Researcher: The target is the Cu(I)-responsive transcriptional regulator from Pseudomonadota.

Target sequence: MNIGQAASASGTSAKKIRYYESIDLIPSRGRTDGGYRVYADKDIYILRFIRQARDVGFPIETIRLLLALWQDRDRASADVKALALQHIRELEGRLKELRAMRDTLVYLAEHCAGDDRPSCPILDELAR

Starting minibinder: NKKKRKKLIKLKFKLLRQQNEFLDYFDEILEKIEDTDEEKSEKVFQEMVKTYKIFKRKLKKLEKKLQ

Computed backbone of the complex, before any changes:
């Protein structure tokens, strides 16, 4: 199938399909005599896997490891669980950082009058 | 030499982190590129491929030094 058909079937944009091919996240299967890229049905399953993994925030290089494990008939489910637990810890860290950033701005906004005066606790803190 | 090997391992992890950040960043950028700007998006795409190849080459050299 061509790239347009692969994009439609996978829910992944043609630009992303080209990107994933260029970084060897999906295999390059060559081109037709007219120069159009070729994709197999298996590539659609791989693209859907990548999309779902990106939706939960997995980094590209973690997805490369997950794809290898998915295609490995002798894989241990513990190896997949370890990657997921590592990613969960990273997500928890990001949540904590985002909460701290939000709480800082809430505090600064509560201590700013929001009027025409030049005095600004928000700017004073950022300039420190 | 254990000291030189430790320094090379630190450099390898730094390059891997930079490559991983680049790959994720470009994946996010691709959602913002308009199809109507196909010439510009192709130029950006080619620069991405070039950058990725540079990371791969540097990491391959470090792997050889660590063998």
């Amino acid at each position: 199938m061509n790239i347009g058909q692969a994009a439609s079937a996978s829910g992944t944009s043609a630009k992303k399909i080209r990107y994933y091919e260029s970084i060897d996240l999906i295999p390059s299967r060559g081109r037709t005599d007219g120069g159009y890229r070729v994709y197999a049905d298996k590539d659609i399953y791989i693209l859907r896997f990548i999309r779902q993994a990106r939706d939960v925030g997995f980094p590209i290089e973690t997805i490369r490891l997950l794809l290898a494990l998915w295609q490995d008939r002798d894989r241990a489910s513990a190896d997949v669980k370890a990657l997921a637990l590592q990613h969960i810890r990273e997500l928890e860290g990001r949540l904590k950082e985002l909460r701290a950033m939000r709480d800082t701005l809430v505090y600064l906004a509560e201590h700013c009058a929001g009027d025409d005066r030049p005095s600004c606790p928000i700017l004073d803190e950022l300039a420190r | 030499n254990k000291k030189k090997r430790k320094k090379l391992i630190k450099l390898k992890f730094k390059l891997l982190r930079q490559q991983n950040e680049f790959l994720d960043y470009f994946d996010e950028i691709l959602e913002k590129i308009e199809d109507t700007d196909e010439e510009k998006s192709e130029k950006v795409f080619q620069e991405m491929v070039k950058t990725y190849k540079i990371f791969k080459r540097k990491l391959k050299k470090l792997e050889k030094k660590l063998q």

Modeller: All structures and outcomes here are computed, and none has been tested experimentally.

Researcher: Should I expect the binder changes I33V and M48D to boost binding?

Modeller: No, expect a decline. I33 loses its backbone hydrogen bond to target K15, and M48 its contact with target Y19. Aspartate is probably a poor substitute for methionine against an aromatic ring, though either change could be responsible. The starting design remains our reference.

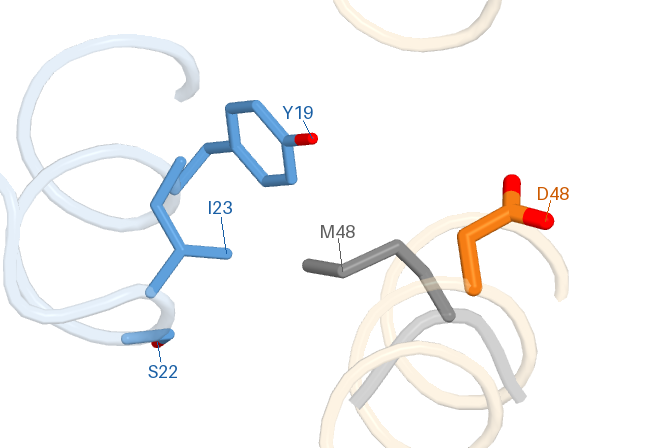
M48D beside target Y19, S22 and I23, with the old side chain gray, the new one orange and target residues blue. Here and below, any dashes link polar atoms that lie close in one sampled model; the discussion ignores those that don't recur across predictions.

Researcher: Would you keep the L23M and Y52E variant?

Modeller: Drop it; predicted binding suffers badly. In the reference, L23 nestles among target Y19, I23, I60 and E61, while Y52 also covers target I23. The variant has no reliable placement, perhaps because this largely hydrophobic patch suits neither a more flexible chain nor a new charge.

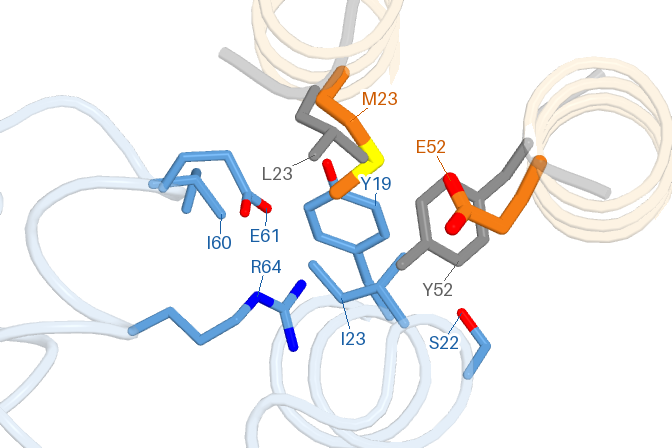
L23M and Y52E overlaid on the earlier pose, near target Y19, I23, I60 and E61.

Researcher: Does the variant with E31P and F45Y gain or lose affinity?

Modeller: Neither; predicted affinity is about conserved. Proline gives up E31's salt bridge to target K16, while Y45 adds target K15 to its neighbours R18 and Y19. The binder shifts, reaching target Q86 and P59 but losing some L23 contacts. Gains and losses may cancel, and the reference stands.

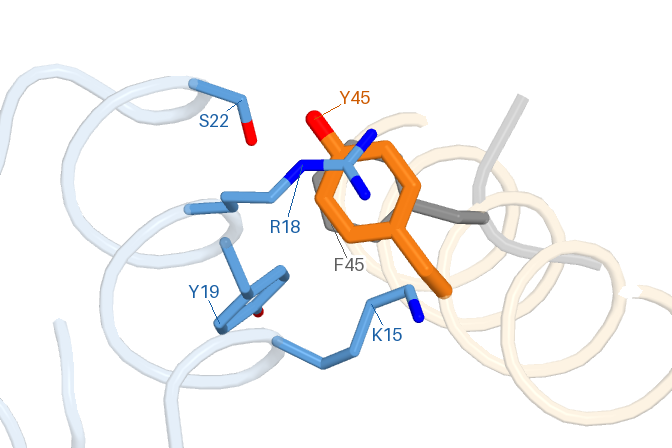
F45Y beside target K15, R18, Y19 and S22.

Researcher: How does predicted affinity respond to F26Y with D35Y?

Modeller: It rises, making this the new reference. Y26 leans on target Y19 as phenylalanine did, and loop residue 35 loses its salt bridge to target K15. Binder Y52 gains a hydrogen bond to the backbone of target I23, but the contacts at the changed positions don't explain the improvement.

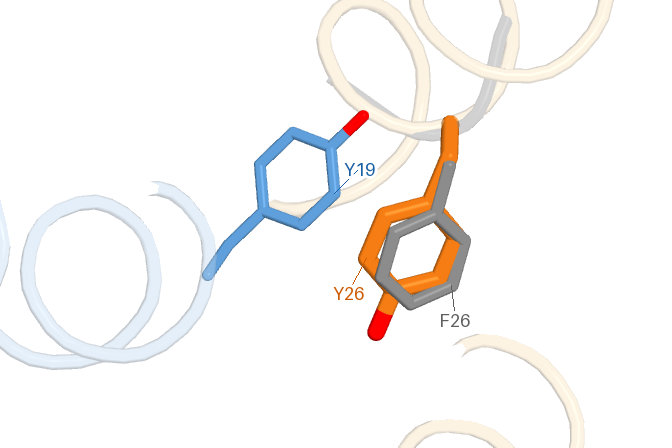
F26Y beside target Y19.

Researcher: Can N20K with D27Q be regarded as beneficial?

Modeller: No, the pair is predicted to be very detrimental, leaving the binding position uncertain. N20 touched target E61, and D27 bridged target K16 and R54 while hydrogen bonding to target Y20. Neutral glutamine cannot form those salt bridges, a plausible cause, though lysine may contribute.

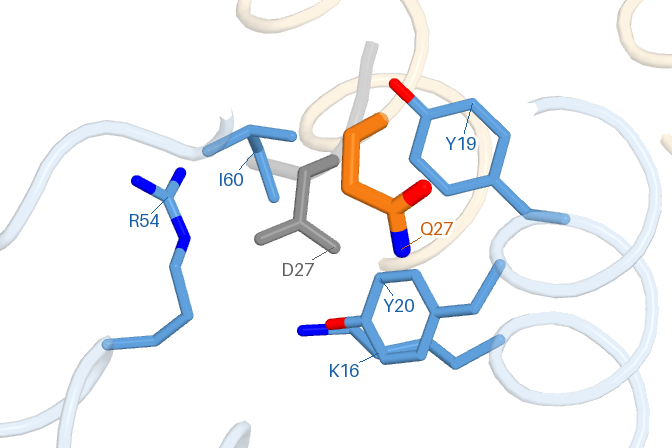
D27Q overlaid on the earlier pose, near target K16, Y19, Y20, R54 and I60.

Researcher: Is a boost likely from F45Y with V49A?

Modeller: No, expect a steep decline. F45 rested against target R18 and V49 grazed target S22; now no dependable arrangement emerges. F45Y was tolerated earlier, so suspicion falls on alanine, which might leave the second helix less well supported, but the reference has also changed since then.

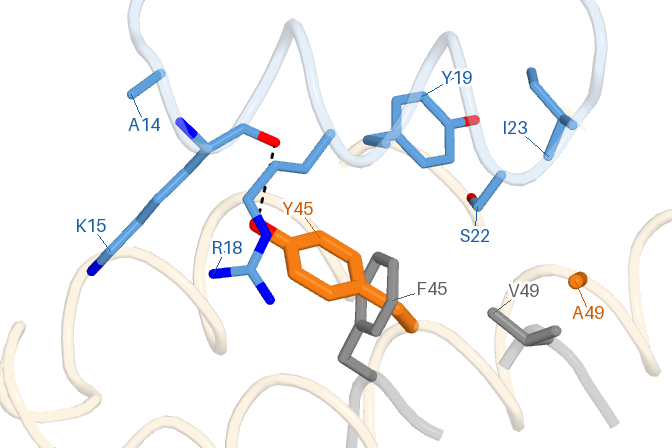
F45Y and V49A near target K15, R18, Y19 and S22.

Researcher: Keep or drop D24K with Y52N?

Modeller: Drop it; predicted binding is far weaker, with no clear docking. Binder D24 paired with target R54 and hydrogen bonded to the backbone of target I60. Lysine would bring like charges together, while asparagine offers less surface than Y52 to cover target I23.

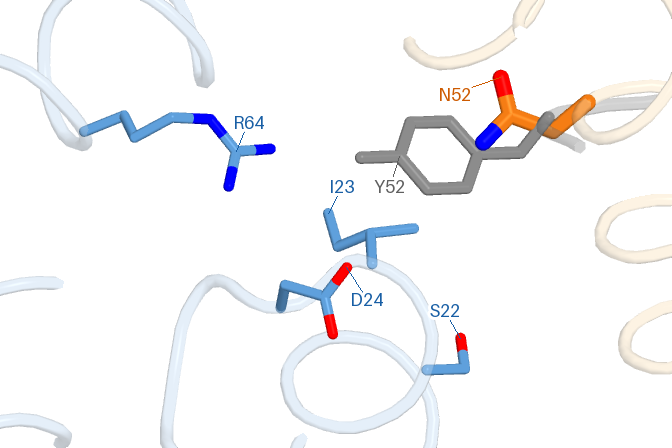
Y52N overlaid on the earlier pose, near target S22, I23, D24 and R64.

Researcher: Does E28Y with Y52V gain or lose affinity?

Modeller: It loses predicted affinity. Position 28 gives up only a glancing contact with target R54. V52 hardly reaches target I23 and lacks tyrosine's hydrogen bond to that backbone, suggesting that hydrophobicity alone is not enough there.

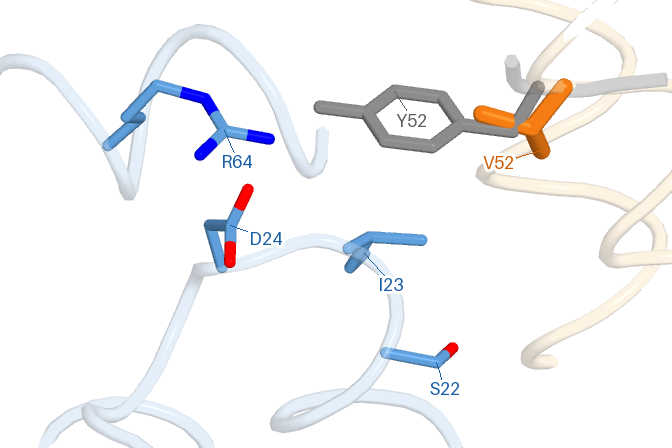
Y52V beside target S22, I23, D24 and R64.

Researcher: Describe the effect of D24H and L30I on predicted affinity.

Modeller: It falls sharply. I30 keeps leucine's contacts with target K15, K16 and Y19. H24, however, loses both the salt bridge to target R54 and the hydrogen bond to target I60, and only brushes P59. Losing the aspartate is the likelier explanation.

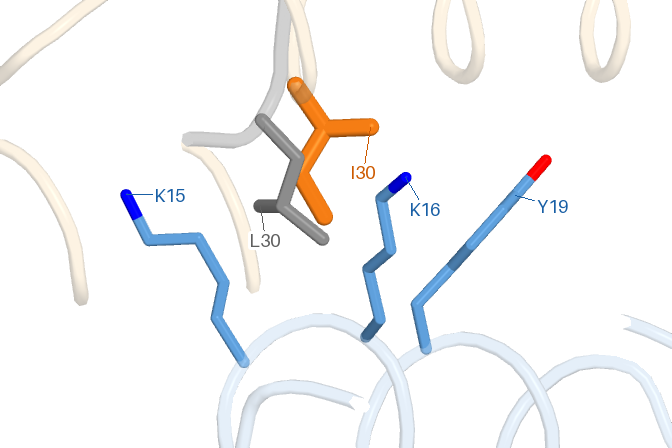
L30I beside target K15, K16 and Y19.

Researcher: Would E31M with E42R help engage the target?

Modeller: No, it is predicted to do great harm, and no convincing complex forms. E31 lay against target K16, and E42 formed a salt bridge with target R18. Removing two acids and adding an arginine probably sets up repulsion along this basic stretch.

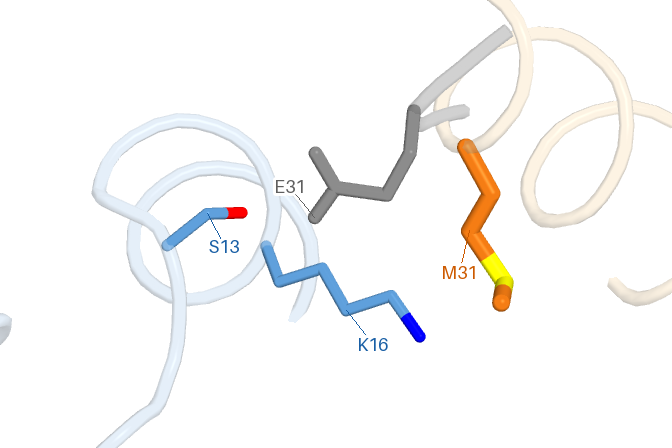
E31M overlaid on the earlier pose, near target S13 and K16.

Researcher: Should I expect stronger binding from D27S with M48F?

Modeller: No, expect much weaker binding and an unresolved placement. Serine lacks the charge and reach that let D27 link target K16 and R54. Phenylalanine may also fit against target Y19 less easily than flexible M48, and the two effects can't be separated.

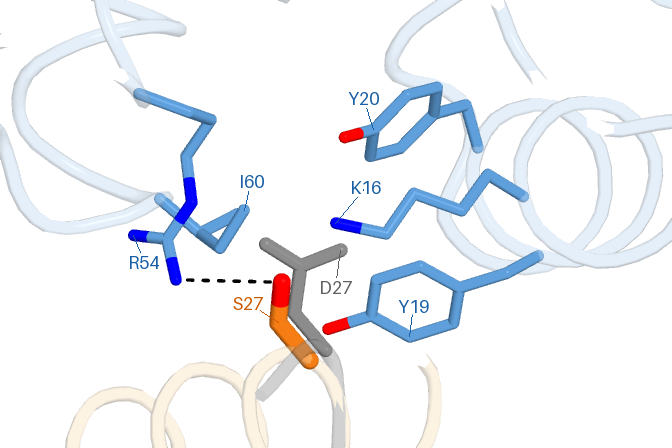
D27S near target K16, Y19, Y20, R54 and I60.

Researcher: Would you keep F22T with F45Y?

Modeller: Keep it; predicted binding improves greatly, and this becomes the reference. Position 22 has no lasting target contact before or after. Position 45 goes from touching only target R18 to spanning K15, R18 and Y19. The binder shifts, giving up some N20 and L23 contacts as F13 meets target Q86 and E90, and L16 meets target P59. A similar shift accompanied E31P with F45Y, so tyrosine may encourage it, but its mixed results mean it can't take sole credit.

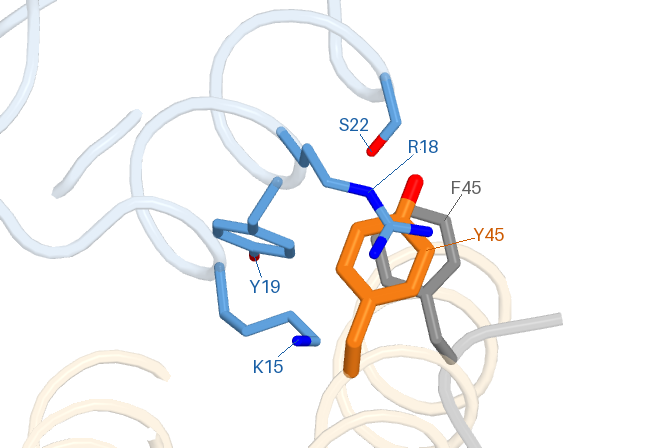
F45Y beside target K15, R18, Y19 and S22.

Researcher: Is affinity gained or lost with E34V and K56E?

Modeller: Much is lost in the prediction, which yields no trustworthy pose. Loop residue E34 hydrogen bonded to target S13 and the backbone of A14 and K15, which valine's side chain cannot do. K56E also replaces a salt bridge to target E61 with likely repulsion.

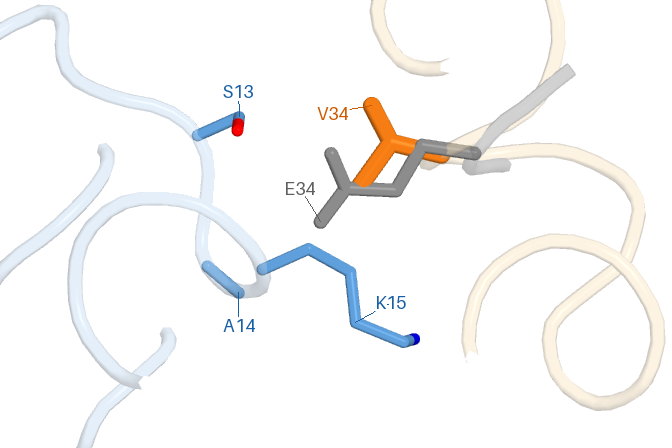
E34V overlaid on the earlier pose, near target S13, A14 and K15.

Researcher: What happens to predicted affinity with Q19V and L30S?

Modeller: It drops steeply. Position 19 loses a faint contact with target Y19. L30 lay along target K15 and K16, whose long side chains offer nonpolar surface, whereas serine scarcely reaches K16. The binder slips toward its earlier arrangement, losing the F13 and L16 contacts it had gained.

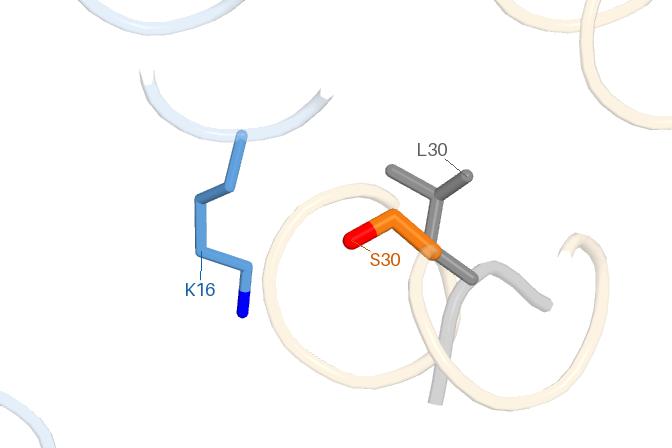
L30S near target K16, with the old binder overlaid on the new pose.

Researcher: Is R17Y with Q46E beneficial?

Modeller: No, it is predicted to be inconsequential, so the reference stays. R17 formed a salt bridge with target E97 but sat near the like charge of target R94. Tyrosine instead contacts target P59, E90 and R94 and hydrogen bonds to H87, apparently an even trade. Position 46 makes no stable contact either way.

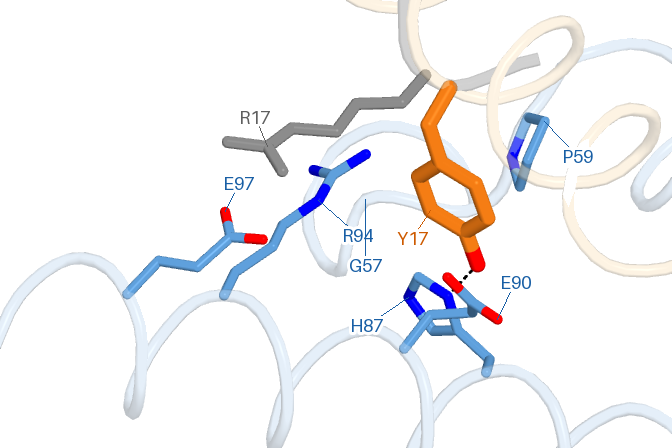
R17Y among target G57, P59, H87, E90, R94 and E97.

Researcher: Should M48L with F55W boost binding?

Modeller: No, expect a large decline. Leucine still touches target Y19, but tryptophan loses F55's contact with target E61. Again the binder shifts, and F13 and L16 leave target Q86, E90 and P59. The bulkier ring may fit poorly, though leucine could also matter.

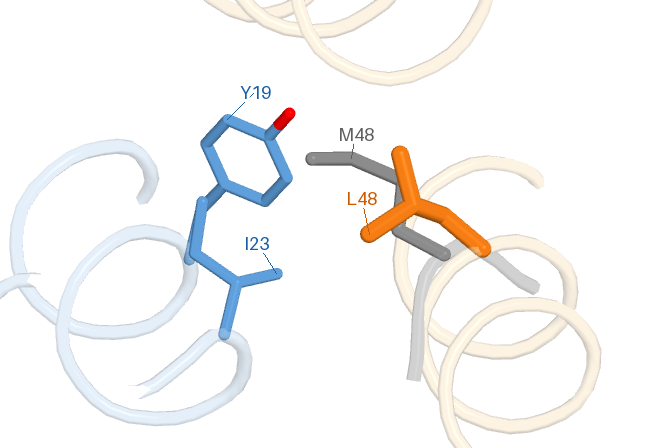
M48L near target Y19 and I23, with the old binder overlaid on the new pose.

Researcher: Keep or drop D24E with E42L?

Modeller: Drop it; predicted binding suffers heavily, and the placement becomes doubtful. Glutamate preserves binder D24's charge, but its extra length may spoil the pairing with target R54. Leucine cannot replace E42's salt bridge to target R18.

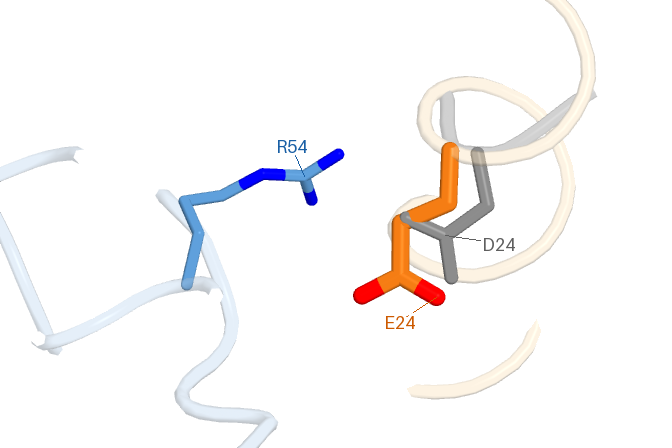
D24E overlaid on the earlier pose, near target R54.

Researcher: Does the E38S and V49R variant gain or lose affinity?

Modeller: It loses a great deal of predicted affinity. Serine gives up E38's salt bridge to target K15. Arginine presses against target S22, which valine only grazed, yet binder R17 and N20 lose their bonds to target E97 and G57. Making the binder more positive near this basic helix may be the problem.

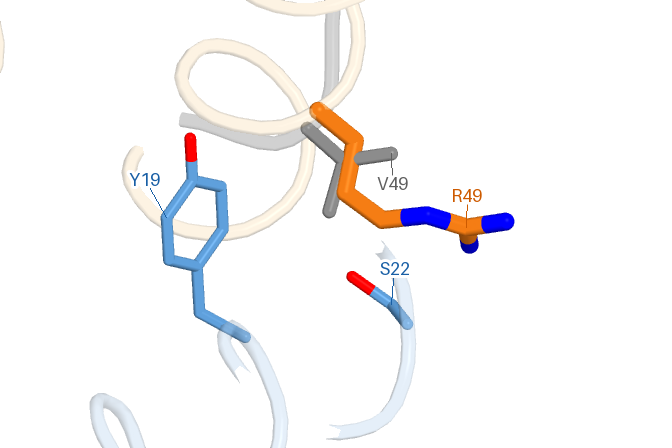
V49R beside target Y19 and S22.

Researcher: Describe the predicted affinity after E34L and E38P.

Modeller: It falls a long way, with no settled binding mode. Leucine cannot reproduce E34's hydrogen bonds around target S13 to K15. Proline removes E38's salt bridge to target K15 and may disturb the second helix.

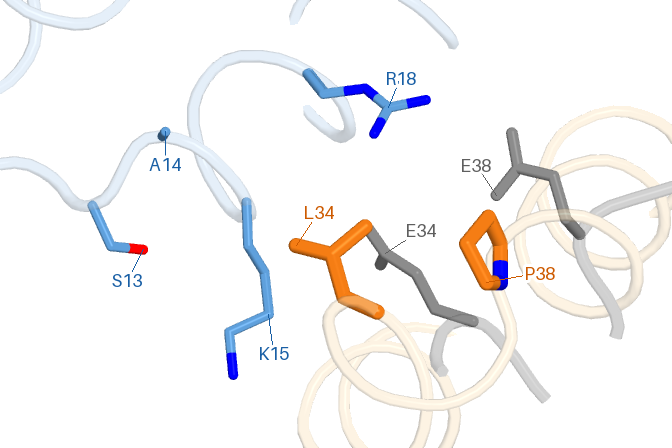
E34L and E38P near target S13, A14, K15 and R18.

Researcher: Which design comes out best overall?

Modeller: The one carrying F22T, F26Y, D35Y and F45Y. It is predicted to bind far better than the start, with a confidently modelled interface.

Its sequence: NKKKRKKLIKLKFKLLRQQNETLDYYDEILEKIEYTDEEKSEKVYQEMVKTYKIFKRKLKKLEKKLQ

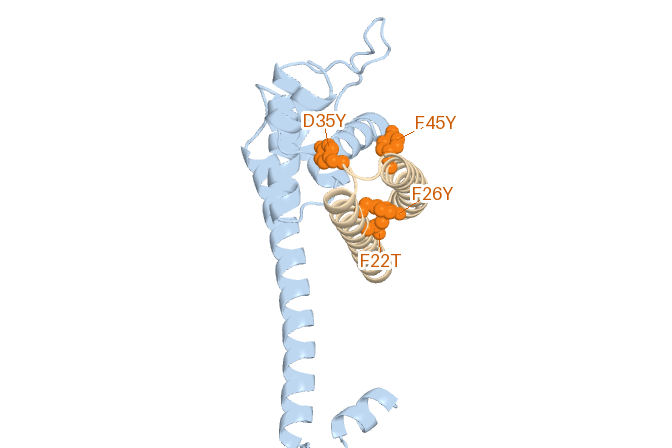
The final complex, with the target pale blue, the binder pale orange and side chains that differ from the start as orange spheres.

Researcher: What does this target want from a binder?

Modeller: The predictions favor acids facing its basic residues: binder D24 and D27 at target R54 and K16, E38 at target K15, and E42 at target R18. Binder E34 supplies hydrogen bonds around target S13 to K15, and K56 pairs with target E61.

They also favor hydrophobic and aromatic cover over target Y19 and I23, from binder L23, Y45, M48 and Y52, with L30 along the target's lysines and F55 against target E61. In the best pose, binder F13 reaches target Q86 and E90, L16 meets target P59, and N20 hydrogen bonds to target R54, G57 and F58. Binder position 17 seems to accept arginine or tyrosine.

The predictions argue against neutralizing or reversing those interface charges, shrinking L30 or Y52, or assuming a similar side chain is safe at 23, 24, 48 or 55. Since the changes all came in pairs, each single-position preference remains an inference.